# Mutations in an antibody Fv against rat diazepam-binding inhibitor-like 5

Target, diazepam-binding inhibitor-like 5 from Rattus norvegicus: MSQVEFEMACASLKQLKGPLSDQEKLLVYSFYKQATQGDCNIPVPPATDVKAKAKWEAWMVNKGMSKMDAMRIYIAKVEELKKNETC

Starting Fv: VH: EVQLVQSGAEVKKPGASVKVSCKASGYTSTFSRIHWVRQAPGQGLEWIGGILSVAGYTKYRQKFQGRVTMTADTSTSTVYMELSSLRSEDTAVYYCARLSLEYVKGSGILALAVWGQGTLVTVSS VL: DVQVTQSPSSLSASVGDRVTITCRSSQSLINPNGYNDLSWYLHKPGKAPQLLIYEGSTLQSGVPDRFSGSGSGTDFTLTISSLQPEDFATYYCMQFKNFILTFGQGTKVEIK

Predicted starting complex, target first:
């Protein structure tokens, strides 16, 4: 899986016209972080920061997924989101 | 609170397939990660594989590769494990377990805290 | 794959005894946050496995404090300070460093 394909998917995501749902945002964020940083390496955020905690949880659950697999899933998810807008 | 409820016991002949379900109830999350573990008579716990349900991402123990398929139906919060080409040594209790985040002492780590009740699969001629 | 090996395979003990069970990993289990990706489970016939210890040493909510975990990296110990009648069971360590999970062989704790 090429780094270029992953970077193109990132750019394509920014060009989507409709807003992503909170769940869709968390999904793409989690695979992006796993693809670029690997396993979650930051402490759990304060419970009062609901958004940061949700993002941290979504990333944390991907533990053990390889960077390459995370890139594949990210690319596939972005393509799915693009198809949902054009149909 | 999350509960995992598995489908009932199955009796199968060698060569058949079995599909065990694992339904999450109570609390549900889009980021459910389910692992399947079995125990054959007189044996220890054996990991079969796992699925990240939202992505359909799966990994299987090598000895089961080619015979096991894990799938998810997110609309019903249910994960399935299908094992084909059954042999007598596949007789076991099959468990699903949810990989959960634990927050004790301000730590966030992953653990198998929630388990289904188990499904006995008996393979006999 | 990361392998974990438990010792002993079985032991006999009396109520009130101190019990120790060891788990050795083929690779370091330290994660990027500095914690250990190792947990301990109790399993009785006819019941689902029960989580006792996670991150090598952290006690799961609701688990009695006679259970403790220690160790780091490749060597881990589960200790029961004073064995109770309900503690006769089989104990497993499990690693989760990778998406692939591995259980130790189990340690059966039996009544002497």

Numbering is sequential along each chain. Binder residues carry VH or VL, and unprefixed residues belong to the target.

The site was largely helical, with adjoining loops. In the starting model, CDR-H1 and CDR-H2 covered a hydrophobic patch around L27 and F31, CDR-H3 lay against W56, E57 and M60, and VL met the loops around N41 and K63. All structures and effects on binding were computed rather than measured. Each mutant was built on, and compared with, the best design so far, called the incumbent.

## VL N98G

VL N98G improved predicted target engagement relative to the starting Fv and became the incumbent. This CDR-L3 position only grazed G64 before and after, and VL N33 lost its hydrogen bond to the C40 backbone. The contacts did not explain the gain, though glycine may have eased the loop's backbone geometry.

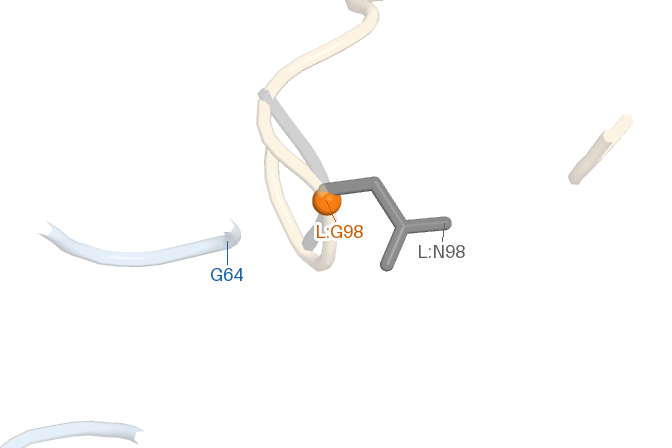
VL N98G beside G64, with the old side chain in gray, the new residue in orange and the target in blue. These views use one predicted model apiece and draw its polar contacts as dashes; the text goes by what most predictions agree on, which may be fewer bonds.

## VH F31Y + VH Y103S + VL F96E

The predicted consequence of these mutations was weakened binding, and the incumbent stayed. VH Y31 kept the phenylalanine's packing and added a hydrogen bond to the L27 backbone, while VL E96 traded packing against K63 for a salt bridge. VH S103 gave up the tyrosine's contacts with V44, K53, W56 and E57. The new polar bonds may not have repaid the cost of shedding water, but no mutation was tested alone.

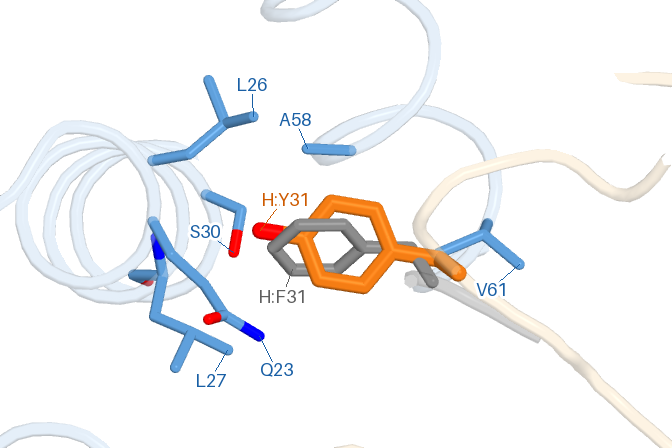
VH F31Y among Q23, L26, L27, S30, A58 and V61.

## VH L101I + VH E102M + VL P32I

The modelled affinity of this mutant slightly exceeded the incumbent's, and all three mutations were carried forward. In CDR-H3, VH I101 reached M60 and V61 as well as W56 and E57, suggesting that its branched shape suited this helix face. VH M102 lost a marginal contact with W56, and VL I32 only brushed the loop from D39 to N41. Elsewhere, VL N33 regained its bond to C40, and the VL K97 backbone bonded to K63.

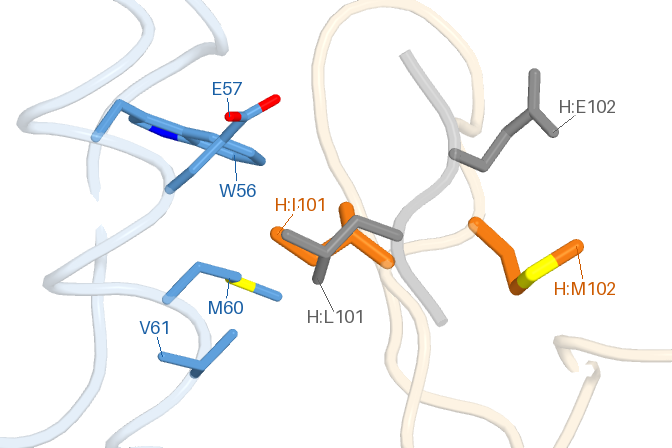
VH L101I + VH E102M with W56, E57, M60 and V61.

## VH R33T + VH Y57K + VH G108V

This combination sharply reduced predicted engagement and was dropped. The mutant could not be placed reliably on the target, so its contacts were unknown. Previously, VH R33 had hydrogen-bonded to the V61 and K63 backbones, VH Y57 had lain against M65, D69 and I73 while bonding to D69, and VH G108 had skimmed W56 and M60. Lost anchors, added bulk or both could have been responsible.

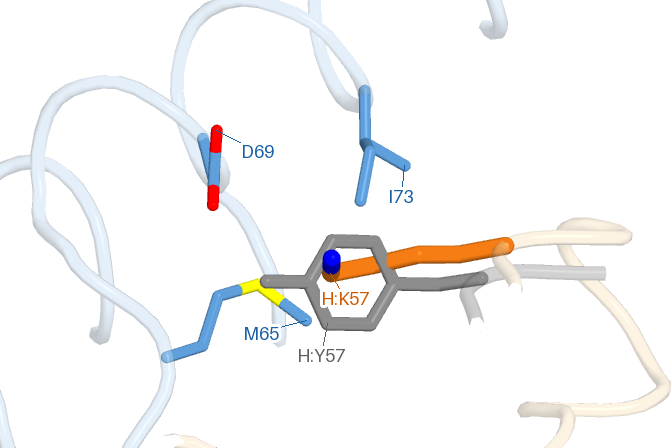
VH Y57K with M65, D69 and I73.

## VH G106Y

VH G106Y preserved predicted binding without displacing the incumbent. This CDR-H3 residue bonded to V44 backbone to backbone, which tyrosine could also do. The ring found no steady packing, and contacts elsewhere, including VH A55 against I73, lapsed.

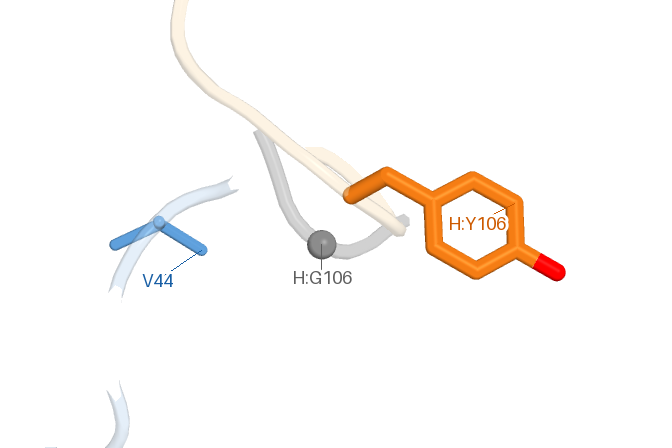
VH G106Y next to V44.

## VH T30L

The computed affinity with VH T30L roughly equalled the incumbent's, so threonine stayed. Leucine still rested on Q23 but lacked the hydroxyl to hydrogen-bond with it, while the VL F96 backbone gained a bond to K63. The CDR-H1 bond to Q23 appeared dispensable.

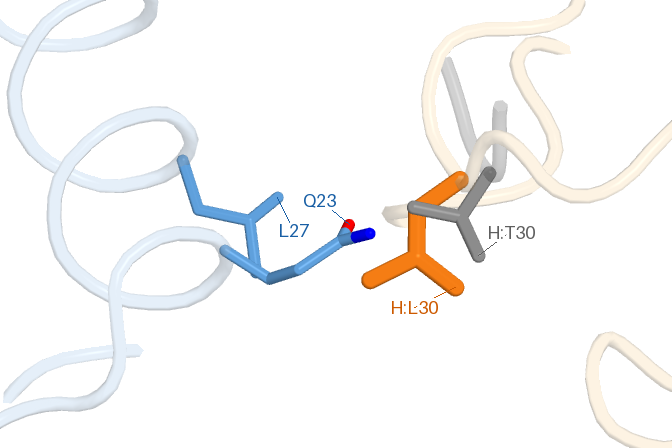
VH T30L near Q23 and L27.

## VH I101L + VH Y103L + VL F96Y

Predicted engagement was comparable to the incumbent's, and the mutant was not kept. VH L101 no longer reached V61. VH L103 held V44 and W56 but lost K53 and the hydrogen bond to E57, while VL Y96 stayed against K63. New packing elsewhere, including VH F31 against V61, may have offset the losses.

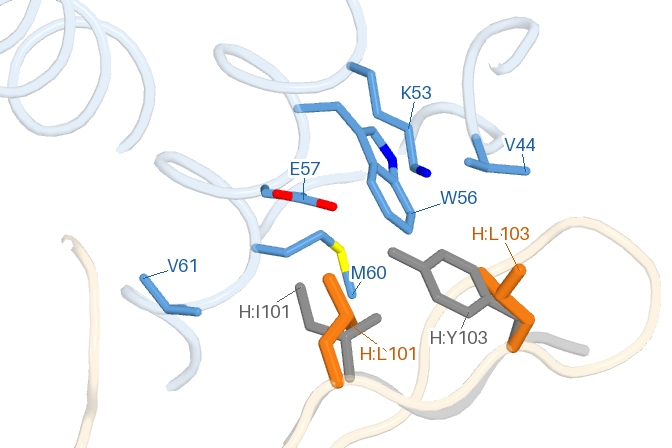
VH I101L + VH Y103L with V44, K53, W56, E57, M60 and V61.

## VH Y103A + VL G56A + VL F99Y

These mutations left modelled binding about the same and were not adopted. VH A103 lost all the tyrosine's steady contacts, VL A56 in CDR-L2 remained off the interface, and VL Y99 extended its packing from G64 to M65. Either VH Y103 mattered less than its contacts implied, or the other mutations compensated.

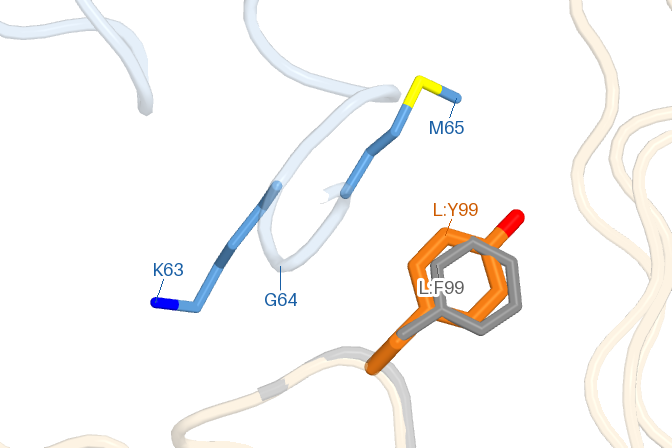
VL F99Y beside K63, G64 and M65.

## VL D37Y

The predicted affinity conferred by VL D37Y slightly trailed the incumbent's, and aspartate was retained. Tyrosine replaced the CDR-L1 salt bridge to K63 with packing, while VL F96 lost its own packing there and VL N33 its bond to C40. A complementary charge seemed to suit this lysine better than a bulky ring at this position.

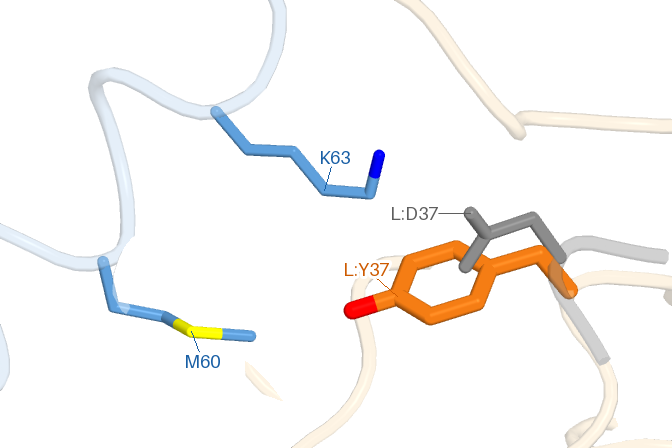
VL D37Y with M60 and K63.

## VH V54N + VH G108V + VL F99S

Computed engagement fell far below the incumbent's, and the mutant was discarded. Polar VH N54 largely withdrew from L27 and F31, and its CDR-H2 neighbors also let go: VH A55 of F31 and I73, and VH K59 of its salt bridge with D69. VH V108 pressed against V44, W56 and M60, while VL S99 exchanged packing on G64 for hydrogen bonds. Loosening of CDR-H2 was a plausible cause, as was crowding by VH V108, which had also featured in the earlier large loss.

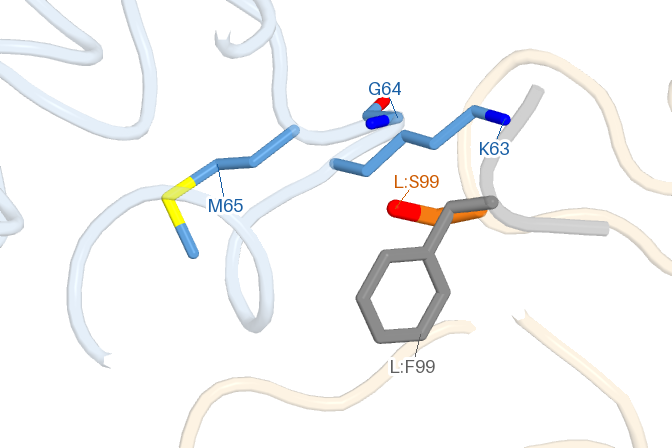
VL F99S with K63, G64 and M65.

## VH S53T + VH S107G + VL F99W

The predicted consequence was slightly strengthened binding, and this mutant became the incumbent. VH T53, like the serine, made no steady contact, and VH G107 remained at the fringe of V44 and W56. VL W99 covered M65 as well as G64. Its larger ring offered a possible explanation, although the two VH mutations could have helped by shaping their loops.

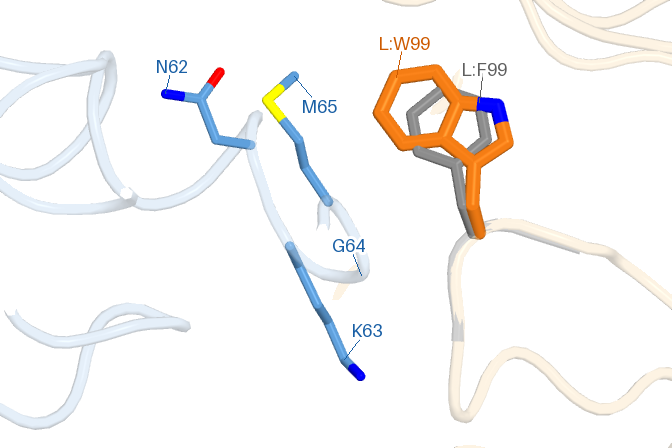
VL F99W alongside N62, K63, G64 and M65.

## VH T30Q + VL N33M + VL F96Q

Expected affinity about matched that of the incumbent, which stayed. VH Q30 lost contact with Q23, and VL M33 exchanged the bond to C40 for packing against N41 and I42. VL Q96 kept its backbone bond to K63 but lost the ring's packing. New contacts from VH F31 and VH L52 to V61 may have balanced these changes.

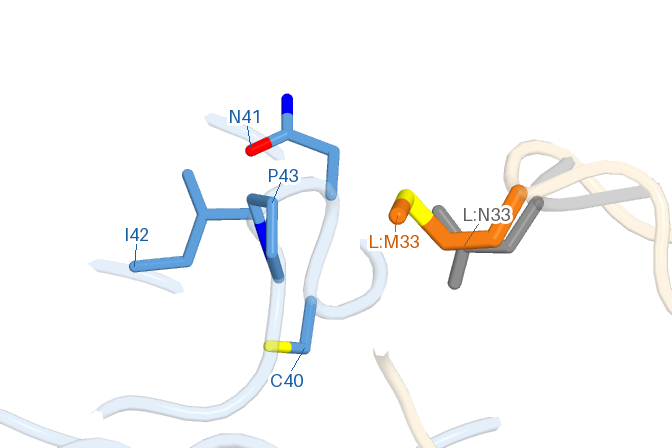
VL N33M with C40, N41, I42 and P43.

## VL F96Y

VL F96Y gave predicted engagement comparable to the incumbent's and was not kept. Tyrosine lay against K63 as phenylalanine had, although the backbone hydrogen bond disappeared. The added hydroxyl found no partner on the target.

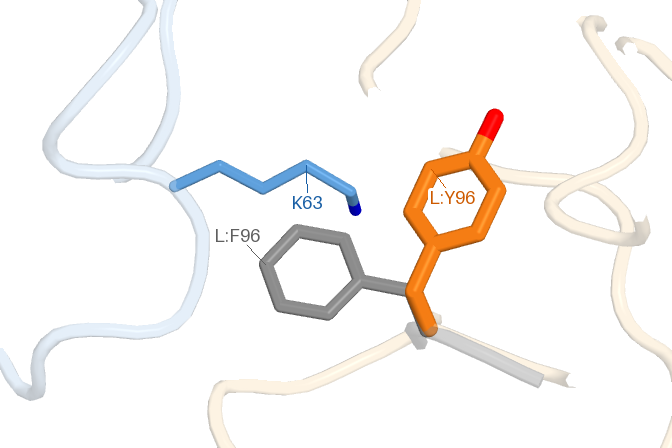
VL F96Y beside K63.

## VH G107Y

VH G107Y preserved modelled binding, and glycine stayed. Where glycine had grazed V44 and W56, tyrosine settled against I42 and P43. Meanwhile, VH R33 and VH I101 lost packing on V61 and VH Y103 on K53, suggesting that contact had mostly been redistributed.

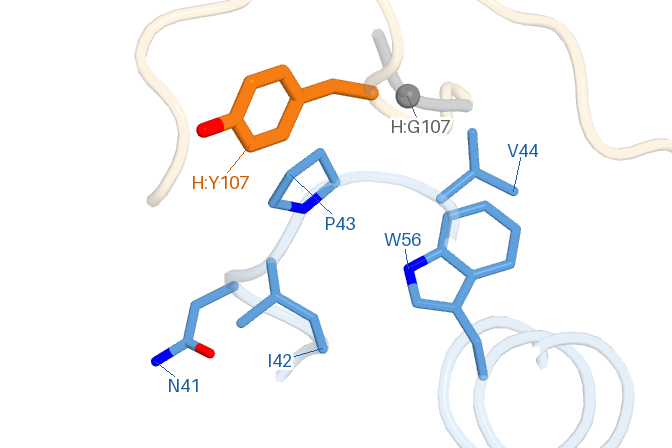
VH G107Y with N41, I42, P43, V44 and W56.

## VL N33H

The affinity predicted for VL N33H was level with the incumbent's, so asparagine remained. Histidine kept the hydrogen bond to the C40 backbone and added packing against N41 and I42. Extra contact with this loop again appeared to be worth little.

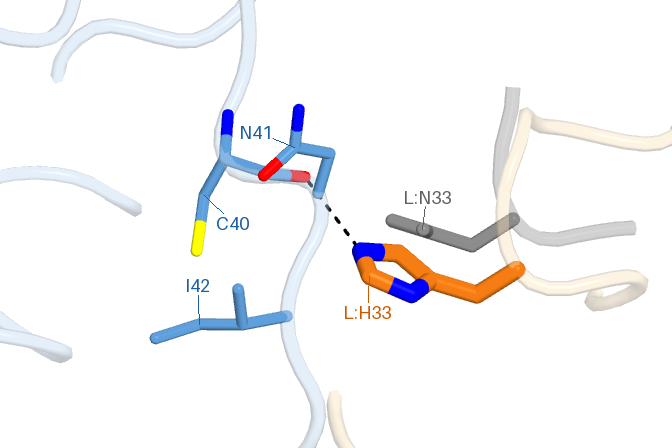
VL N33H near C40, N41 and I42.

## VH G106M

VH G106M had little effect on computed engagement and was not adopted. Methionine retained the backbone bond to V44 and added no packing of its own. As with tyrosine, the position seemed to act through its main chain.

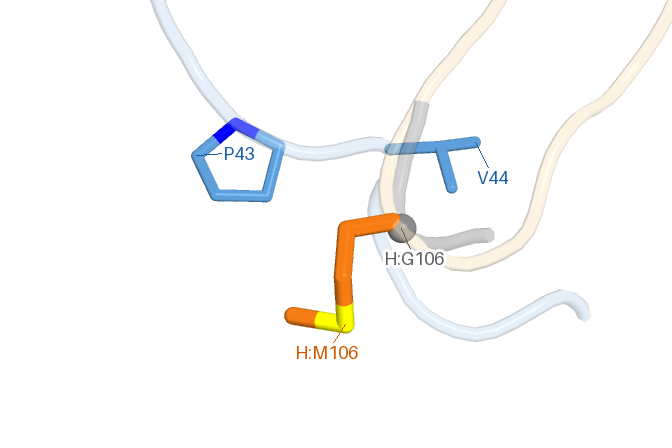
VH G106M beside P43 and V44.

## The resulting design

The overall best combined VH S53T + VH L101I + VH E102M + VH S107G with VL P32I + VL N98G + VL F99W. Its predicted binding was far better than that of the starting Fv, and its interface was modelled with confidence.

Final Fv: VH: EVQLVQSGAEVKKPGASVKVSCKASGYTSTFSRIHWVRQAPGQGLEWIGGILTVAGYTKYRQKFQGRVTMTADTSTSTVYMELSSLRSEDTAVYYCARLSIMYVKGGGILALAVWGQGTLVTVSS VL: DVQVTQSPSSLSASVGDRVTITCRSSQSLININGYNDLSWYLHKPGKAPQLLIYEGSTLQSGVPDRFSGSGSGTDFTLTISSLQPEDFATYYCMQFKGWILTFGQGTKVEIK

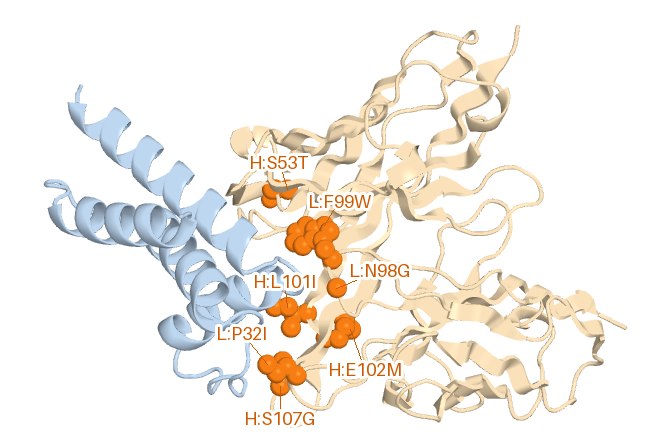
The whole final complex, with the target in pale blue, the binder in pale orange and side chains that differ from the start as orange spheres.

## What the target wanted from a binder

The predictions favored hydrophobic coverage of the helices: an aromatic VH F31 against L26, L27 and A58, compact nonpolar VH V54 and VH A55 over L27, F31 and I73, and an aliphatic residue such as VH I101 along W56 to V61. The best model also retained polar anchors, with VH R33 bonded to the V61 and K63 backbones, VH Y57 and VH K59 to D69, and acidic VL D37 to K63. Of these anchors, only VL D37 was tested alone.

In CDR-L3, the predictions favored glycine at VL 98 and, less certainly, a large aromatic at VL 99 over G64 and M65. VH positions 30, 106 and 107 and VL 33 tolerated varied side chains, and VL 96 accepted neutral replacements.

The models argued mildly against replacing the charge of VL D37 with a ring. They argued strongly against combinations that enlarged VH G108 while removing VH R33 and VH Y57 or making VH V54 and VL F99 polar, although each mutation's share in those losses remained unresolved.